Side-chain changes in a minibinder designed against LptC

The target was the LPS export ABC transporter periplasmic protein LptC from a Gammaproteobacteria bacterium.

Target sequence: MVFSVLIALSMASWYLSELYNEIENQTEEITLPTNQFYMLSTRILGTDSNGESLYKIEANHAQQLENDEIKFENVYITYSIESDVPWTINANSAIASANHEAFSLSGNVLAKNTNKLSGEITEISTQYLELQPRKYTVKTTSPVKIKIGEKILTATGLLALLDENQLMLESNVNGEFLPQ

Starting binder sequence: MILILKSGNYIFEYEPEDDDDVDIDDDGDIVLHKPKMLAYYWNESDGKYHLLEIEAPEFKLKQ

The predicted pose of the binder on its target:
Amino acid sequence: MVFSVLIALSMASWYLSELYNEIENQTEEITLPTNQFYMLSTRILGTDSNGESLYKIEANHAQQLENDEIKFENVYITYSIESDVPWTINANSAIASANHEAFSLSGNVLAKNTNKLSGEITEISTQYLELQPRKYTVKTTSPVKIKIGEKILTATGLLALLDENQLMLESNVNGEFLPQ
Amino acid sequence: MILILKSGNYIFEYEPEDDDDVDIDDDGDIVLHKPKMLAYYWNESDGKYHLLEIEAPEFKLKQ
């Protein structure tokens, strides 16, 4: 009980100090009546809980929505930038949730990975994909096509645990395993 | 000097290099030219501000 109260008071004090510094550092008091930002040809670098680079989003357009979600158009995401097995994801559009715990990617979604140690290429194609970058998960209930080298798997639904190198296919799993 | 700009639950920390880096366009929107800046947003699930780095040719705040 006592430690929980002390932690809460510390966080409130930090927040009030940050707000107080913000007021003192303003040289002009301009109150902006509208509160939506937008950018063309944007690049956003997101971080993990330690402040290290986790993902990069490049898009032709990014716009803040009224619920503080961000809508991106023509996106290219580089994920797990510092790993041996980084992923790239292309899509026609994406929505970042207001807390940035989920990115919903829609339209011609193509996720690719090249294992730098083995040279093996993995491709996942679908119409919808949800990335939870801080949980290292990718999931969909849509049809997926997965190409691993010359092997092709199809399924309905996918859950990938990227930090564990596991792909879980949910239903209607079919494959071709013929060598080239 | 660091300019603190707010839009919804996003807080932007922008440090202009000269007077021309901040402008107001014909629609009255605030324009930042070639920003490289930090943004903070509140994440309700863990009760913390999270950090982004943002780079664009232009960043606009609509009025």

All structures and outcomes described here were predicted by computation, and none was measured in an experiment.

The first design applied N9D/K62L to the starting binder, which could not be placed reliably on the target, so neither original residue had known contacts. Incorporating the pair was predicted to reduce affinity. The placement remained uncertain, leaving no structural explanation, and the starting binder was kept.

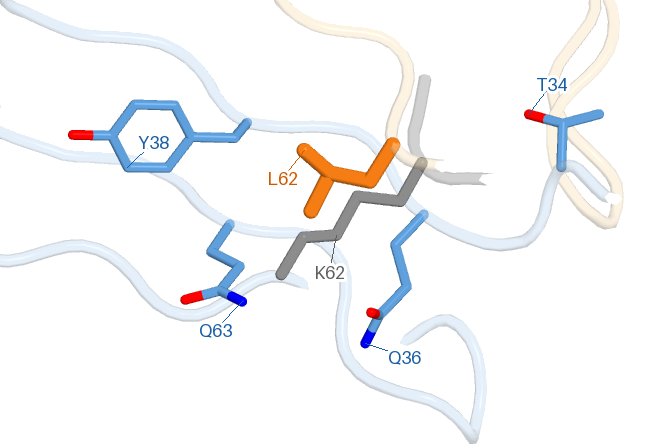
Binder change K62L with target T34, Q36 and Y38, showing the old side chain in gray, the new one in orange and target residues in blue. Here and below, any dashes link polar atoms that lie close in one sampled model; the text follows the consensus of the predictions, so the two can differ.

K6R/F12P/K62R altered three strand residues, again with no assignable contacts. These changes likely made the binder looser than the starting one. No dependable complex emerged, and they were dropped. Proline generally fits poorly within a strand, but its role here could not be established.

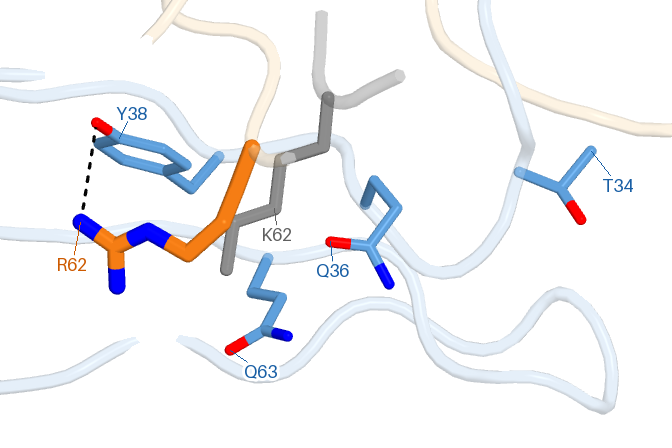
Binder change K62R with target T34, Q36 and Y38.

L52M/F59M replaced two hydrophobic residues in the binder's last strand, neither with known partners. The predicted verdict was greatly improved binding, and this became the best design so far. The binder now had a defined position, with M52 against target I44 and H100, and M59 against target F37 and M39. Flexible methionine may have fitted these largely nonpolar patches more easily, although the two changes were not tested separately.

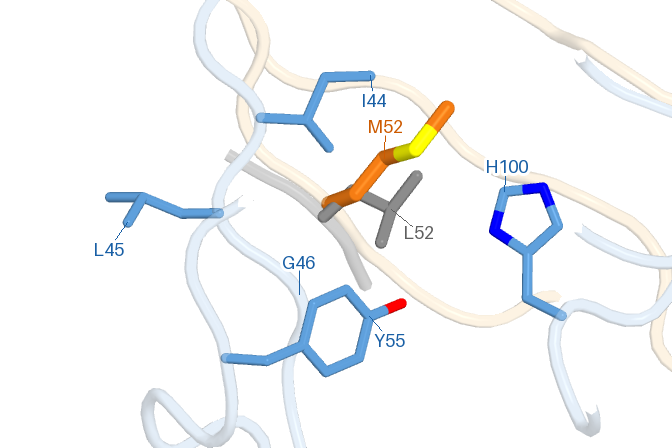
Binder change L52M with target I44, Y55 and H100.

S7G/Q63R changed a serine that hydrogen-bonded to target Q64 and the backbone of target Q36, and a terminal glutamine whose backbone bonded to target N35. When placed in the best design so far, the pair shifted predicted binding very unfavorably and was discarded. The complex was no longer modelled reliably. Glycine lacks the serine hydroxyl and makes a strand more flexible, which may have loosened an anchor, though R63 could also have contributed.

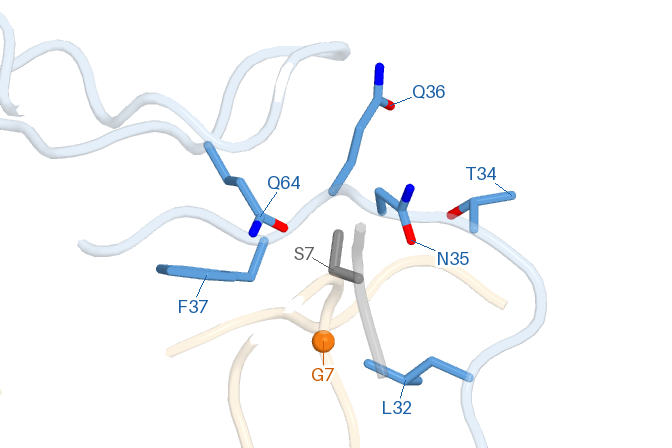
Binder change S7G with target N35, Q36 and Q64.

In L51I/A56F, the leucine had made a backbone hydrogen bond to target T47, and the alanine had rested against target M39 and T42. Against the target, the changes made for a much worse binder in the prediction and were not retained. I51 only grazed target T47 and F56 only grazed target T42. Binder L3, N9 and Y10 also lost contacts with target L32, D68 and Q64, respectively. A phenyl ring may have been too large for the space that alanine occupied.

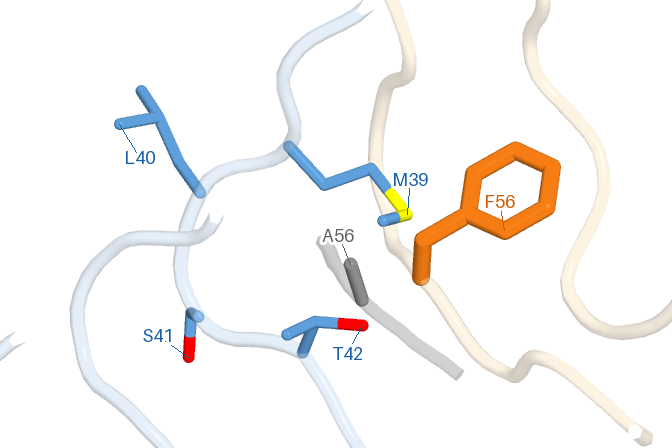
Binder change A56F with target M39, L40 and T42.

L5I/S7A changed a leucine lying against target L32 and the serine bonded to target Q36 and Q64. With this pair, predicted binding weakened, and the best design so far stood. I5 still met target L32, while A7 touched target F37 and kept only its backbone bond to target Q64. A backbone bond to target T34 passed from binder K6 to K62, and binder N9 and Y10 again lost contacts. Both designs lacking the S7 hydroxyl had fared worse, suggesting that its hydrogen bonds mattered.

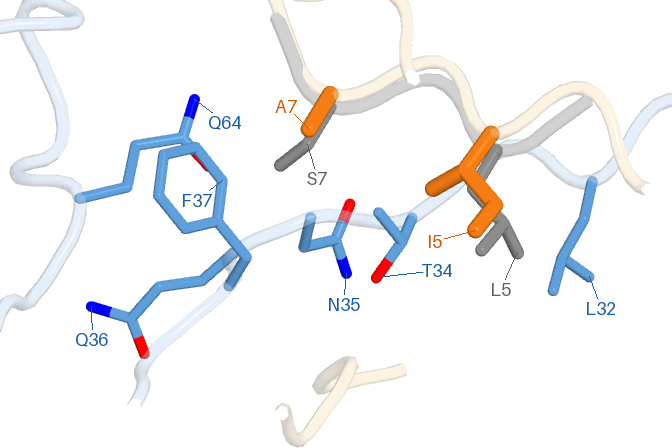
Binder changes L5I/S7A with target L32, Q36, F37 and Q64.

I2S/Y41L replaced an isoleucine that touched target T27 and paired with the backbone of target E28 and I30, and a tyrosine lying against target N99 and H100. Incorporating the changes was predicted to reduce affinity sharply, so they were dropped. S2 kept the backbone pairing but lost target T27, and L41 kept the tyrosine's partners. Binder I54, P57 and K62 gained contacts, while L3, N9 and Y10 lost some. The smaller side chains may have covered the target less well, and serine favors strands less than isoleucine does.

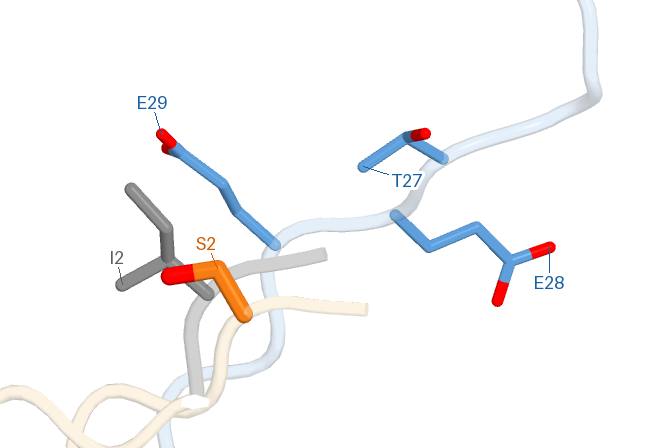
Binder change I2S with target T27, E28 and E29.

In I4T/N43Y, the isoleucine had paired with the backbone of target I30 and L32 and leaned on target T31. The asparagine had touched target N99 and hydrogen-bonded to target E101. The changes likely made the binder much looser than the best design so far and were rejected. Both new residues kept these contacts, and Y43 also reached target R134. However, binder I2 lost its pairing with target E28 and I30, and binder Y41 lost target N99. Fraying at the end of the first strand may have outweighed the added contact.

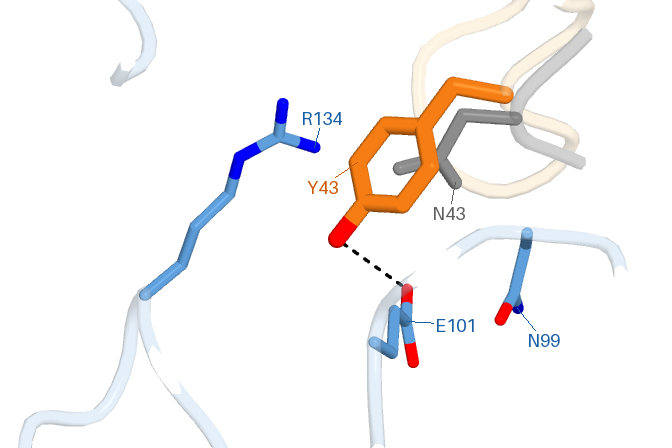
Binder change N43Y with target N99, E101 and R134.

M1P/D29N changed a methionine resting on target I30 and an aspartate hydrogen-bonded to target Y38. The predicted verdict was essentially unchanged binding, and the pair was not adopted. P1 only brushed target E28 and I30, N29 only brushed target Y38, and binder L3 lost target L32. These contacts therefore appeared to contribute little.

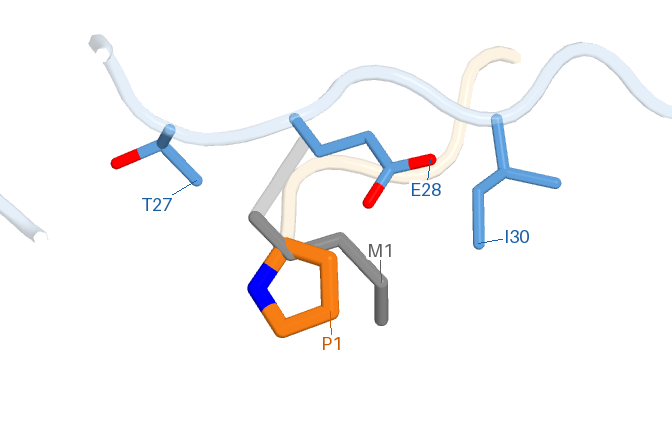
Binder change M1P with target T27, E28 and I30.

D29Y/L61V replaced the same aspartate, bonded to target Y38, and a leucine in contact with target T34 and F37. When placed in the best design so far, the pair shifted predicted binding strongly for the worse and was discarded. Y29 lay against target Y38, while V61 kept target T34 but no longer reached F37. Because the aspartate's bond had seemed dispensable, the shorter reach of valine or the bulk of tyrosine was a more plausible cause.

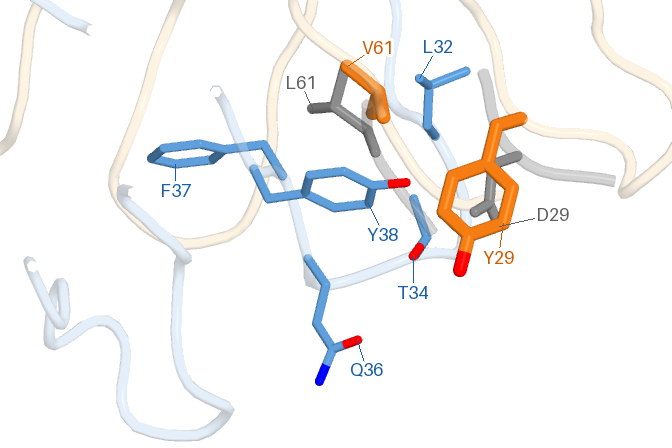
Binder changes D29Y/L61V with target T34, F37 and Y38.

E44K/L61M changed a loop glutamate that just touched target N99, and the leucine against target T34 and F37. Against the target, this made for a worse predicted binder, and it was set aside. K44 had no persistent partner, and M61 kept the leucine's contacts. The contacts did not clearly explain the decline.

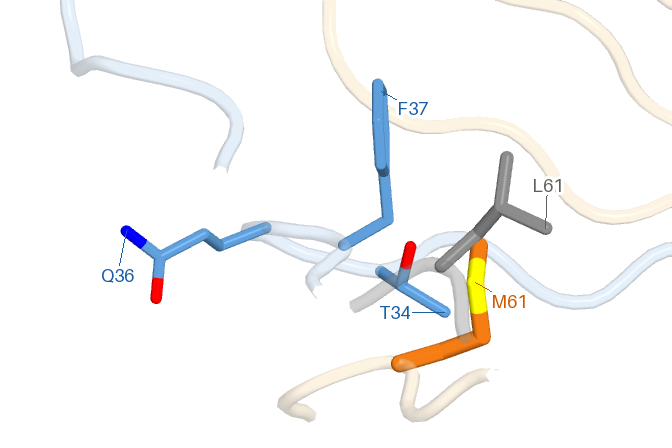
Binder change L61M with target T34, Q36 and F37.

Y41W/L61M combined that leucine change with replacement of the tyrosine against target N99 and H100. With these changes, predicted binding weakened, and neither was kept. W41 hydrogen-bonded to the backbone of target N99 and lay against target H100. M61 again met target T34 and F37, but binder N9 lost target D68. L61M was common to two poorer designs, hinting that branched leucine fitted better, although it was never tested alone.

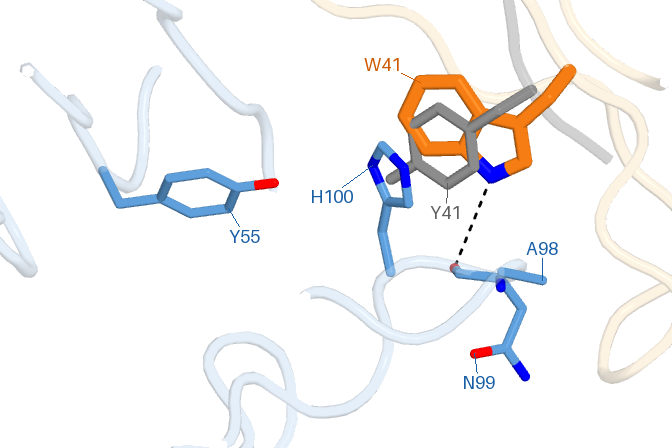
Binder change Y41W with target A98, N99 and H100.

In K6V/P57S, the lysine had touched target T31 and paired with the backbone of target L32 and T34, while the proline had rested on target S41. Incorporating the pair was predicted to boost affinity, and it became the best design so far. V6 kept the backbone bonds without touching target T31. Binder S57 and E58 both formed backbone hydrogen bonds with target L40, whereas binder L3, Y10 and D29 lost contacts. Replacing proline supplies a backbone NH, which may have extended the strand pairing, and valine is well suited to strands. Neither change could be credited alone.

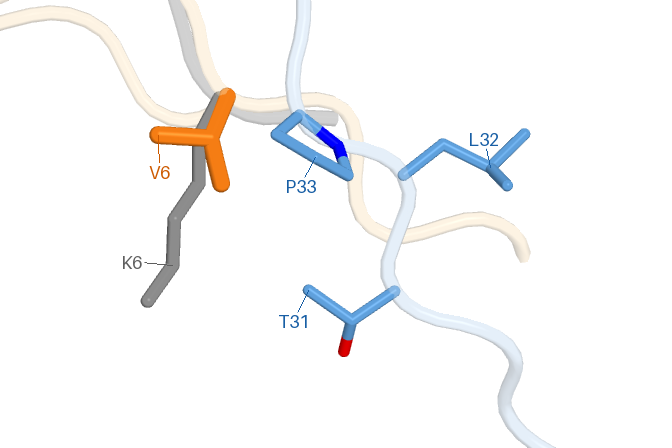
Binder change K6V with target T31, L32 and P33.

G8H/Y41N changed a loop glycine that grazed target Q64 and D68, and the tyrosine against target N99 and H100. The pair likely made the binder looser than the best design so far and was dropped. H8 found no lasting partner, while N41 kept the tyrosine's contacts and bonded to the backbone of target A98. Backbone pairing also shifted, with binder M1 and L3 bonding to target I30 and binder I2 releasing target E28. The loop may have needed glycine's flexibility, or asparagine may have offered too little surface.

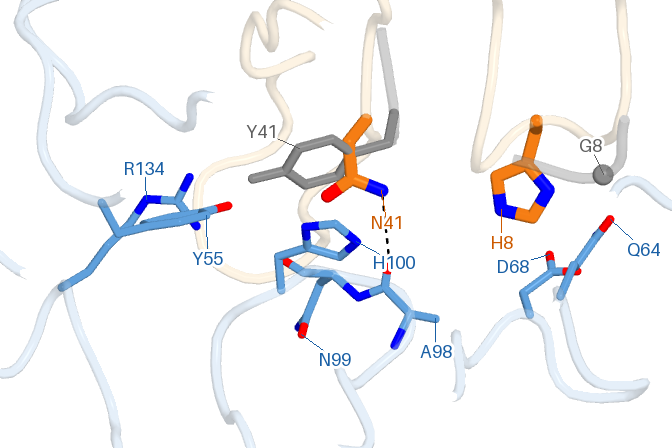
Binder changes G8H/Y41N with target Q64, D68, A98, N99 and H100.

S45N/L51P/M52L changed a serine hydrogen-bonded to target N99, the leucine whose backbone bonded to target T47, and the methionine against target I44 and H100. The predicted verdict was improved binding, and all three were carried forward. N45 hydrogen-bonded to target E101, and binder E44 gained a bond to target N99 as binder N43 lost one. P51 only skimmed target T47, and L52 kept the methionine's partners. The rearranged polar contacts may have helped, but no change was isolated. Restoring L52 showed that methionine was not required there in this design.

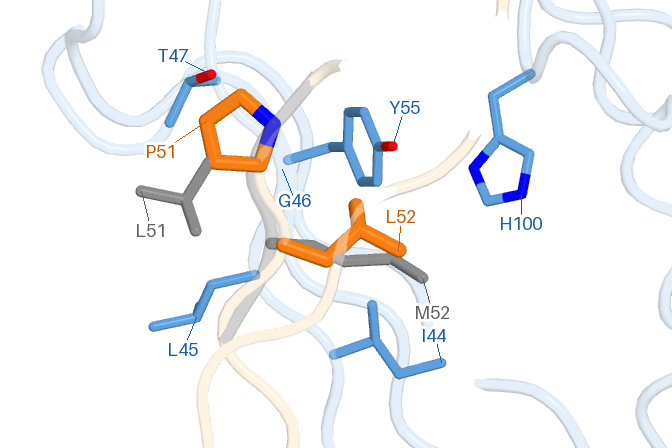
Binder changes L51P/M52L with target I44, T47 and H100.

This design was the best overall. It differed from the start by K6V/S45N/L51P/P57S/F59M, had a confidently modelled interface and was predicted to bind far better.

Final binder sequence: MILILVSGNYIFEYEPEDDDDVDIDDDGDIVLHKPKMLAYYWNENDGKYHPLEIEASEMKLKQ

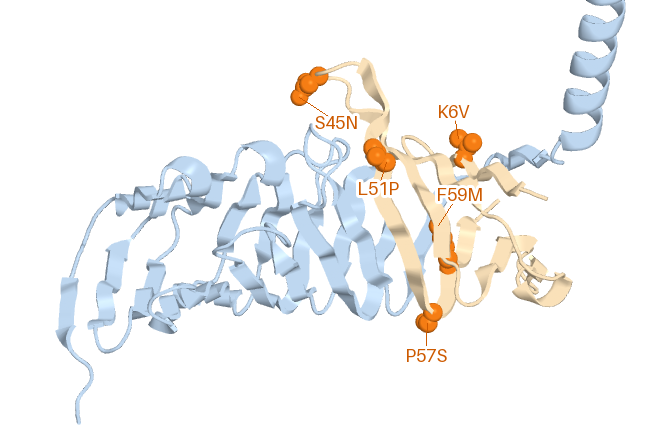
The final complex, with the target in pale blue, the binder in pale orange and side chains that differ from the start as orange spheres.

Overall, the predictions favored a binder that paired its backbone along the target's strands, with binder positions 2 to 6 following target E28 to T34 and positions 53 to 62 following target L45 back to N35. Strand-forming residues suited the first segment, and serine rather than proline at position 57 accompanied fuller pairing in the second. The favored nonpolar side chains were M59 and L61 at target F37, a small A56 at target M39 and T42, and leucine or methionine at position 52 against target I44 and H100. Polar contacts came from binder S7 at target Q36 and Q64, binder N43, E44 and N45 around target N99 and E101, and a salt bridge from binder E55 to target R43. Tyrosine was favored at position 41, beside target N99 and H100.

With the caution that every change was tested alongside others, the predictions argued against removing the S7 hydroxyl, adding bulk at position 8 or 56, placing polar residues at position 2 or 4, and replacing Y41 or L61.